Antibody variants against shikimate kinase

The target is shikimate kinase from Gammaproteobacteria: MNTHNIILIGPMGSGKSTIGKMLAHSLDLPLLDSDKEIEQRTGATIPLIFEIEGEAGFRDREVAVIEEITRGTDWVLATGGGAILREENRRLFAERGFVVYLHASVHQQAERTAQDTQRPLLQNNDPRWWI

The starting antibody Fv, numbered sequentially along its heavy (H:) and light (L:) chains (target residues take no prefix): VH: DVQLQESGPSLVKPSQTLSLTCSVTGDSITSDFRSWIRKFPGNRLEYMGYVSARGIIGYNPSLKSRISITRDTSKNQYYLDLNSVTTEDTATYYCANGVPIYWGQGTLVTVSA VL: DIVLTQSPATLSVTPGNSVSLSCRASQSVHSFLHWYQQKSHESPRLLIKYASRRESGIPSRFRGRGRGTRFRLSINSVETEDFGMYFCQQNQSFSFTFGGGTKLEIK

Computed backbone of the complex, before any changes:
């Protein structure tokens, strides 16, 4: 495969940033983070954007940022938990990258030494420590 | 029927602190995004800073060393303090709410010796 | 900072004619651009939000359009109450900035 466009999706607390860092490092690819990019471009925190513009305003910004940062090749993208809510994003993910869904099992991870994996190269983080 | 009314001195001497009050009626000051904006002679507008409903503060970087925005929920007021003013701070000062912006009535402040 | 350049600086028009005012951004603001009107001795009033959405109570003769870096405010059949200053403002960045304004005056 001549290009490595990997998109991590999943709920908040599924370990997208942690797994994204590990995967990007292992593959020697840059890690893109859509939430960080939104904050850098606006100079505002995501909670402030939600407060002022609501979810609809945040999602409009998210669609624009994702379209722009995924134009190239050879990257790992960590998305915000709600990025899949917009059809524009789902379409871009299907067109531009290999989508990896991160699923976390809080009880399973906390009680076992064995770990659940969804992909050969990926391991879900246990989100229990976020509660 | 939210009303925003600026109050404070119309004349301030150089090097002093310019202090303005925005009185809000028809709404709680913690229910919306509150800001200060000024209009210089010659129609140039400058956004000065804000305090969000949750209390998050942002300042224009050009003013950051001199500006303070605070609020008093018991009086339903928020405030602008601008330290060390010069004649270049002469402007009409507006309190405002929201983004997009809904403007108060404005008050002219002259900085003069 | 994102610079907004408004043109023309002054626009003279006979009532009943239509006009178009320009706002250009130094970088894309997508649709995060708003228009305000300020008449003499009054506070600015929101006309158009998010490039094209008229604020409640604004007459339909005011129309906004544009996306990215180029925006226009149109006023069809200018009325005498429309004379005054017009400003654009962006919130793509929360370092909010305004255009320099266009004065609409009677010809």
């Amino acid at each position: 495969m001549n290009t490595h466009n990997i998109i991590l999706i999943g709920p908040m607390g599924s370990g997208k940033s942690t797994i994204g860092k590990m995967l990007a490092h292992s593959l020697d690819l840059p890690l893109l983070d859509s939430d960080k990019e939104i904050e850098q471009r606006t100079g505002a925190t995501i909670p402030l954007i939600f407060e002022i513009e609501g979810e609809a305003g945040f999602r409009d910004r998210e669609v624009a940022v994702i379209e722009e940062i995924t134009r190239g090749t050879d990257w790992v993208l960590a998305t915000g938990g709600g990025a899949i809510l917009r059809e524009e994003n789902r379409r871009l993910f299907a067109e531009r990258g290999f989508v990896v869904y991160l699923h976390a099992s809080v009880h399973q991870q906390a009680e076992r030494t064995a770990q659940d994996t969804q992909r050969p190269l990926l391991q879900n983080n246990d989100p229990r420590w976020w509660i | 029927d939210v009303q925003l009314q600026e109050s404070g001195p119309s004349l301030v001497k150089p090097s002093q602190t310019l202090s303005l009050t925005c009185s809000v009626t028809g709404d709680s000051i913690t229910s919306d995004f509150r800001s200060w904006i000024r209009k210089f002679p010659g129609n140039r507008l400058e956004y000065m800073g804000y305090v969000s409903a949750r209390g998050i503060i942002g300042y224009n970087p050009s003013l950051k060393s001199r500006i303070s925005i605070t609020r008093d929920t018991s009086k339903n007021q928020y405030y602008l303090d601008l330290n060390s003013v010069t004649t270049e701070d002469t402007a009409t000062y507006y309190c405002a709410n929201g983004v997009p912006i809904y403007w108060g009535q404005g008050t002219l402040v002259t900085v003069s010796a | 900072d994102i610079v907004l350049t408004q043109s023309p600086a002054t626009l003279s028009v006979t009532p009943g004619n239509s006009v178009s005012l320009s706002c250009r951004a130094s970088q894309s603001v997508h649709s995060f651009l708003h228009w305000y009107q300020q008449k003499s001795h009054e506070s600015p009033r929101l006309l158009i939000k998010y490039a094209s959405r008229r604020e409640s109570g604004i007459p339909s003769r005011f129309r906004g359009r544009g996306r990215g870096t180029r925006f226009r405010l149109s006023i069809n059949s200018v009325e005498t109450e429309d004379f005054g200053m017009y400003f654009c403002q962006q919130n793509q960045s929360f370092s909010f900035t305004f255009g320099g304004g266009t004065k609409l005056e009677i010809k």

All structures and binding outcomes here are computed predictions, and none has been measured.

1. Q: Is predicted binding stronger or weaker with L:phenylalanine 94 to leucine? A: Much weaker. In CDR-L3, L:Phe94 lies against Thr42, Ala44, Leu48, Ile49 and Ile52 and makes a backbone hydrogen bond with Thr42. With leucine, no reliable pose emerges. This largely hydrophobic patch probably needs a broad ring to cover it.

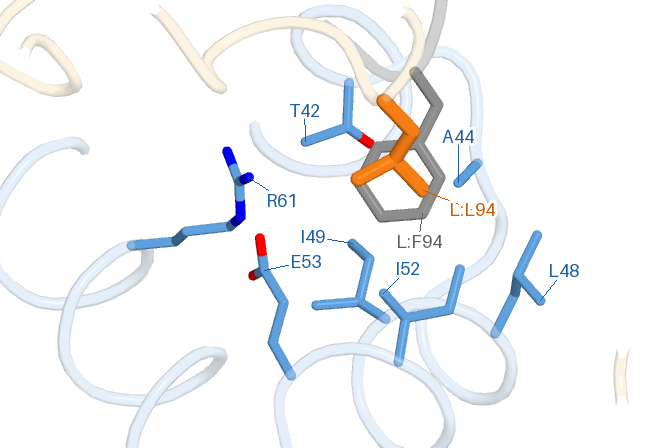
L:Phe94 to leucine near Thr42, Leu48 and Ile52, with the old side chain gray, the new one orange and target residues blue. Only one of the repeated predictions is pictured each time, with dashes for its possible hydrogen bonds; some don't hold up in repeat predictions, and the text doesn't count them.

2. Q: If we introduce H:serine 52 to aspartate, should we expect improvement? A: No, expect a steep decline. H:Ser52 in CDR-H2 hydrogen-bonds to Glu51, whereas the aspartate variant cannot be placed with confidence. Replacing a hydroxyl donor with a carboxylate likely turns attraction into repulsion.

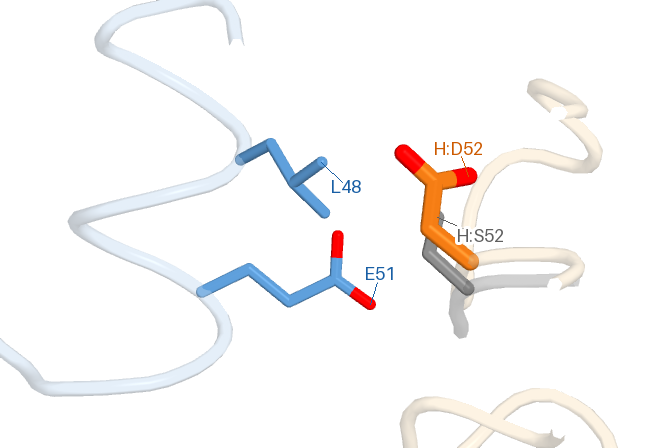
H:Ser52 to aspartate, with Leu48 and Glu51.

3. Q: Tighter or looser modelled binding after H:tyrosine 50 to phenylalanine, H:isoleucine 56 to glutamate and L:asparagine 91 to arginine? A: Neither, really. H:Phe50 still touches Leu48, but H:Glu56 gives up that contact and brings negative charge near Glu51. L:Arg91 keeps the backbone hydrogen bond to Arg61 and loses the bond to Glu53. Gains elsewhere, including a salt bridge from L:Arg53 to Asp60, may offset the losses. The starting design remains the incumbent, the best so far.

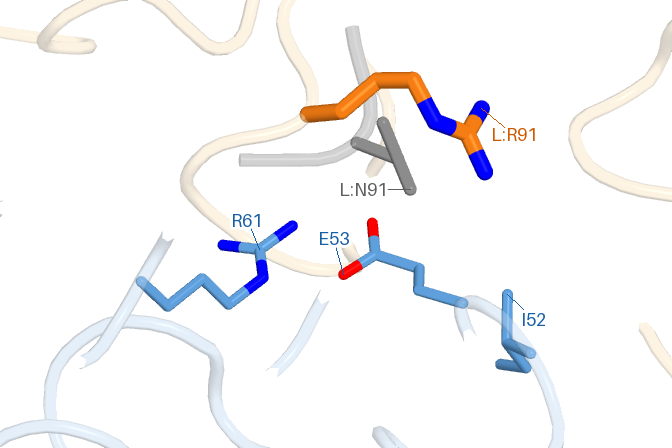
L:Asn91 to arginine, with Ile52, Glu53 and Arg61.

4. Q: Would H:serine 52 to tyrosine, L:glutamine 92 to phenylalanine and L:phenylalanine 94 to valine disrupt predicted binding? A: Yes, severely. The original residues bond to Glu51, bond to Arg61 and cover the hydrophobic patch, respectively; the variant finds no dependable pose. Tyrosine may be too bulky and valine too small, but their effects cannot be separated.

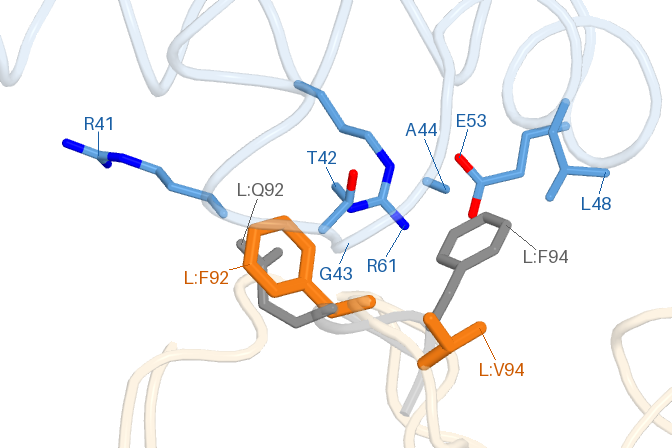
L:Phe94 to valine and L:Gln92 to phenylalanine, laid onto the earlier pose near Thr42, Leu48 and Arg61.

5. Q: Would H:valine 99 to phenylalanine, L:tyrosine 50 to histidine and L:phenylalanine 94 to methionine change modelled binding from the incumbent's? A: Yes, it is weaker. H:Val99 in CDR-H3 rests against Ile52, while phenylalanine finds no lasting contact. L:His50 merely trades a glancing touch on Glu53 for one on Asp60. L:Met94 keeps the Thr42 backbone bond and reaches Glu53 but leaves Ala44 and Leu48. Thinner hydrophobic coverage is a plausible cause, though no substitution is tested alone.

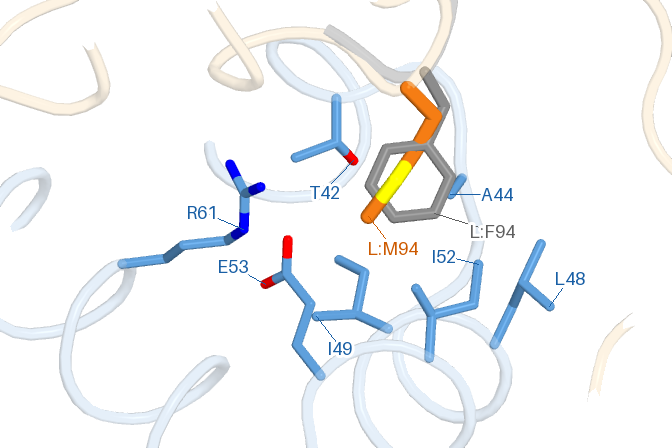
L:Phe94 to methionine, with Ala44, Leu48, Ile52 and Glu53.

6. Q: Stronger or weaker predicted binding with H:isoleucine 56 to threonine, L:glutamine 92 to isoleucine and L:phenylalanine 94 to tyrosine? A: Stronger. H:Thr56 preserves the Leu48 contact, and L:Ile92 the backbone bond to Arg61. L:Tyr94 retains most of the ring's contacts, dropping Ile49, and hydrogen-bonds to Glu53 as L:Asn91 stops doing so. A ring with a hydroxyl seems suited to a hydrophobic patch edged by an acid, but the credit belongs to the trio. This variant becomes the incumbent.

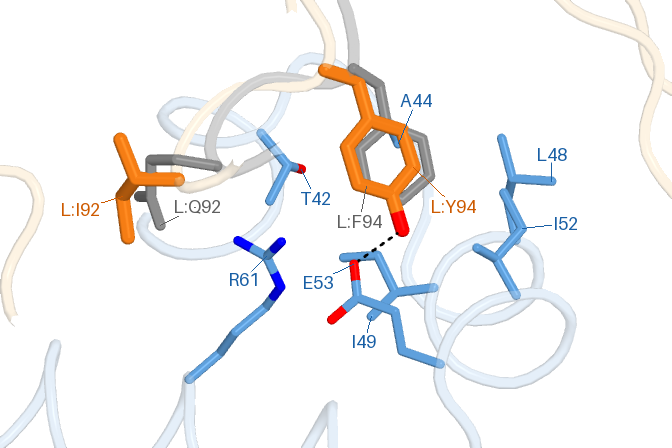
L:Phe94 to tyrosine and L:Gln92 to isoleucine, with Thr42, Ile52, Glu53 and Arg61.

7. Q: Should we expect L:arginine 53 to leucine to improve the binder? A: No, expect no meaningful change. The salt bridge from this CDR-L2 arginine to Asp60 disappears, and leucine makes no stable contact in its place. The pair apparently adds little, perhaps because water competes for both charges. The incumbent stays.

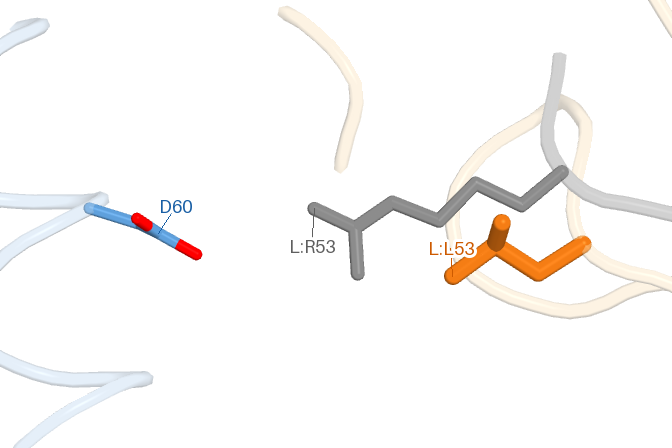
L:Arg53 to leucine, with Asp60.

8. Q: Tighter or looser predicted binding after L:serine 93 to glutamine? A: Far looser. Serine only grazes Arg41 and Thr42. Glutamine presses against Arg41 and the antibody shifts, forming new hydrogen bonds to Arg41 and Glu53 but losing those from H:Ser52 and H:Ala53 to Glu51. The longer side chain seems to lever CDR-H2 out of place.

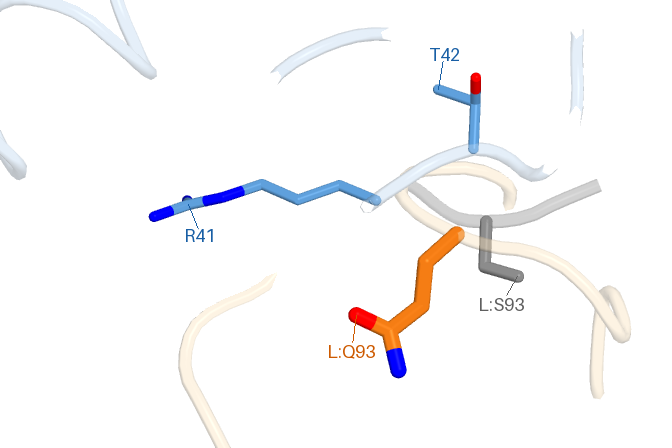
L:Ser93 to glutamine, with Arg41 and Thr42.

9. Q: Would H:serine 52 to asparagine, H:alanine 53 to valine and L:asparagine 91 to aspartate disrupt modelled binding? A: Yes, badly. The two heavy-chain residues normally bond to Glu51, and L:Asn91 to Arg61, but this variant yields no trustworthy pose. Asparagine may fit Glu51 poorly, or aspartate may repel nearby Glu53; the cause remains unresolved.

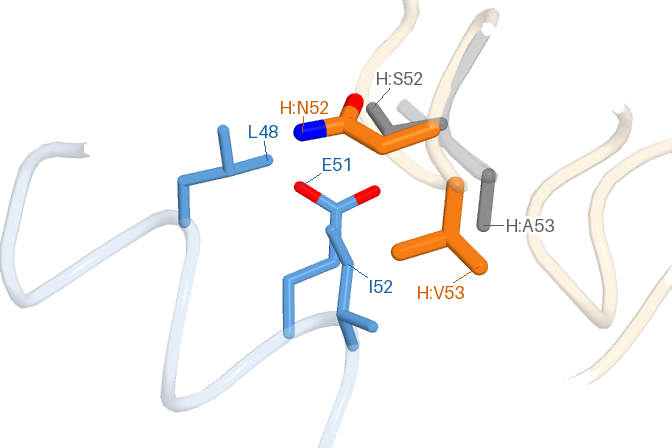
H:Ser52 to asparagine and H:Ala53 to valine, laid onto the earlier pose near Leu48, Glu51 and Ile52.

10. Q: Would H:alanine 53 to lysine leave predicted binding any different? A: No, essentially the same. Lysine keeps alanine's backbone hydrogen bond to Glu51 and also leans against that residue, without forming a salt bridge. The backbone appears to do the work here, and the incumbent stays.

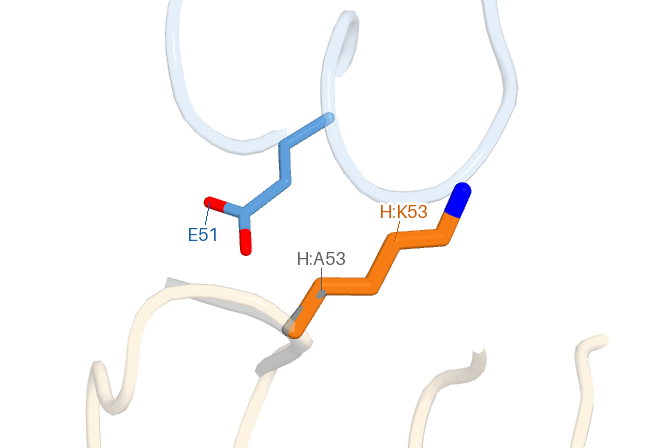
H:Ala53 to lysine, with Glu51.

11. Q: Is computed binding stronger or weaker with L:serine 93 to phenylalanine? A: Much weaker. The ring meets Arg41, which serine only brushes, and the pose moves. H:Ser52 and H:Ala53 lose their bonds to Glu51, and H:Tyr50 leaves Leu48. Polar glutamine and aromatic phenylalanine behave alike here, suggesting that size is the problem.

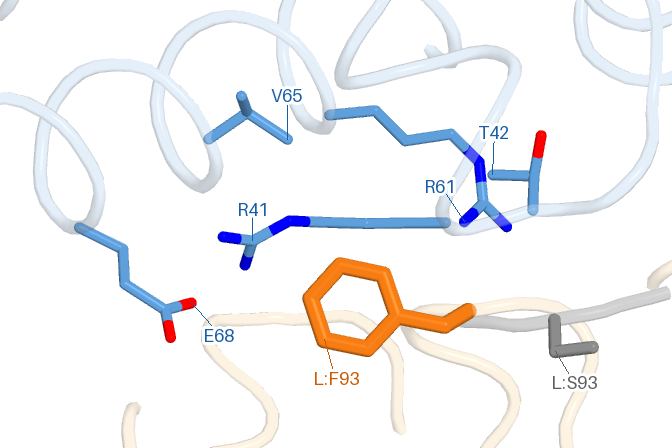
L:Ser93 to phenylalanine, with Arg41, Thr42 and Arg61.

12. Q: If we introduce H:serine 52 to threonine, should we expect improvement? A: Yes, improvement is expected. Threonine keeps the hydrogen bond to Glu51 and adds close contact with Glu51 and Ile52, probably through its extra methyl. H:Thr56 now bonds to Glu51 too, though the backbone bonds from H:Ala53 and H:Arg54 lapse. H:Tyr50 moves from Leu48 to Ile52, and L:Ser28 bonds to Glu68. This variant takes over as incumbent.

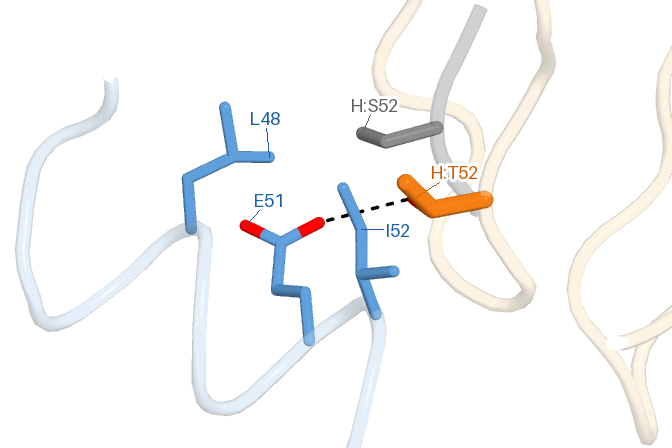
H:Ser52 to threonine, with Leu48, Glu51 and Ile52.

13. Q: Tighter or looser modelled binding after L:histidine 30 to leucine? A: Tighter. This CDR-L1 histidine sits against Ala64 and Glu68. Leucine keeps both and adds Val65, while H:Val99 gains contact with Glu53. An aliphatic side chain likely suits this nonpolar stretch of helix better. The substitution joins the incumbent.

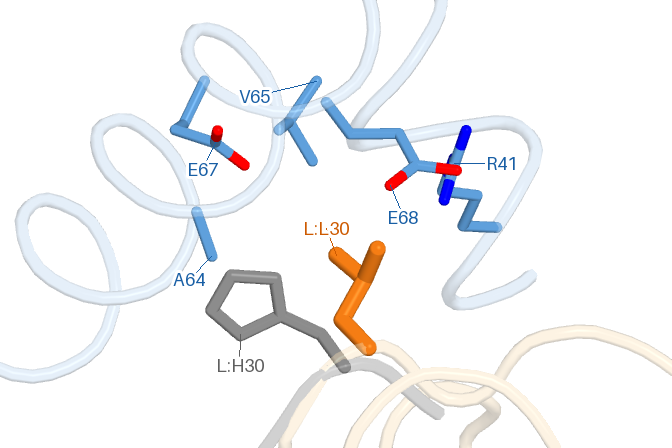
L:His30 to leucine, with Ala64, Val65 and Glu68.

14. Q: Would L:tyrosine 94 to glutamate disrupt predicted binding? A: Yes, drastically. Tyrosine covers Ala44, Ile49 and Ile52 and bonds to Thr42 and Glu53; glutamate just skims Thr42, Gly43 and Leu48. The pose slips, pulling H:Thr52 off Ile52 and breaking a backbone bond from L:Ile92 to Thr42. A carboxylate is presumably unwelcome on a hydrophobic patch beside Glu53.

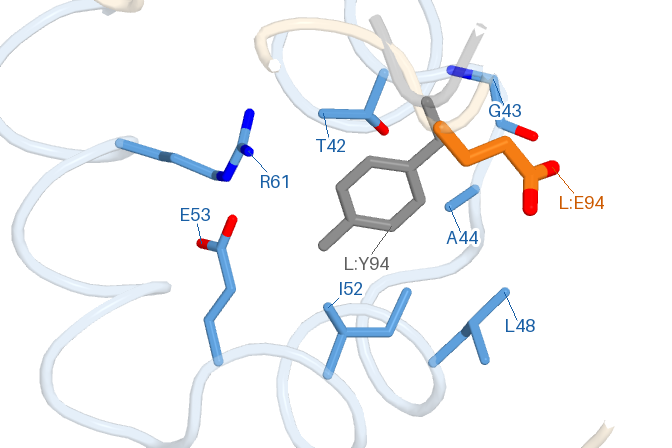
L:Tyr94 to glutamate, with Thr42, Leu48, Ile52 and Glu53.

The best design is variant 13, which carries H:Thr52, H:Thr56, L:Leu30, L:Ile92 and L:Tyr94. Its interface is modelled confidently, and it is predicted to bind far better than the starting antibody: VH: DVQLQESGPSLVKPSQTLSLTCSVTGDSITSDFRSWIRKFPGNRLEYMGYVTARGTIGYNPSLKSRISITRDTSKNQYYLDLNSVTTEDTATYYCANGVPIYWGQGTLVTVSA VL: DIVLTQSPATLSVTPGNSVSLSCRASQSVLSFLHWYQQKSHESPRLLIKYASRRESGIPSRFRGRGRGTRFRLSINSVETEDFGMYFCQQNISYSFTFGGGTKLEIK

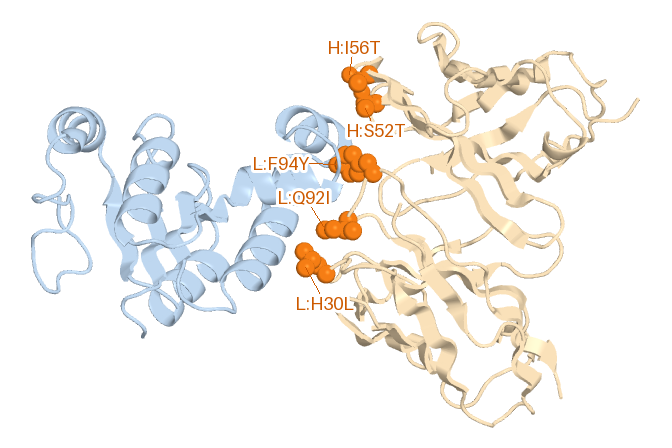
The final complex, with the target pale blue, the binder pale orange and side chains that differ from the start as orange spheres.

What does this target want? The predictions favor an aromatic ring at L:94 over the Ala44, Ile49 and Ile52 patch, with tyrosine also reaching Glu53. They favor a small hydroxyl side chain at H:52, preferably threonine, to hold Glu51, with H:Thr56 alongside, and an aliphatic residue at L:30 against Ala64 and Val65. Backbone hydrogen bonds from CDR-L3 to Thr42 and Arg61 complete the interface, while H:53 and L:53 tolerate the single substitutions tried. The predictions argue against acids at H:52 or L:94, losing the ring at L:94, and bulk at L:93, where serine leaves room for Arg41.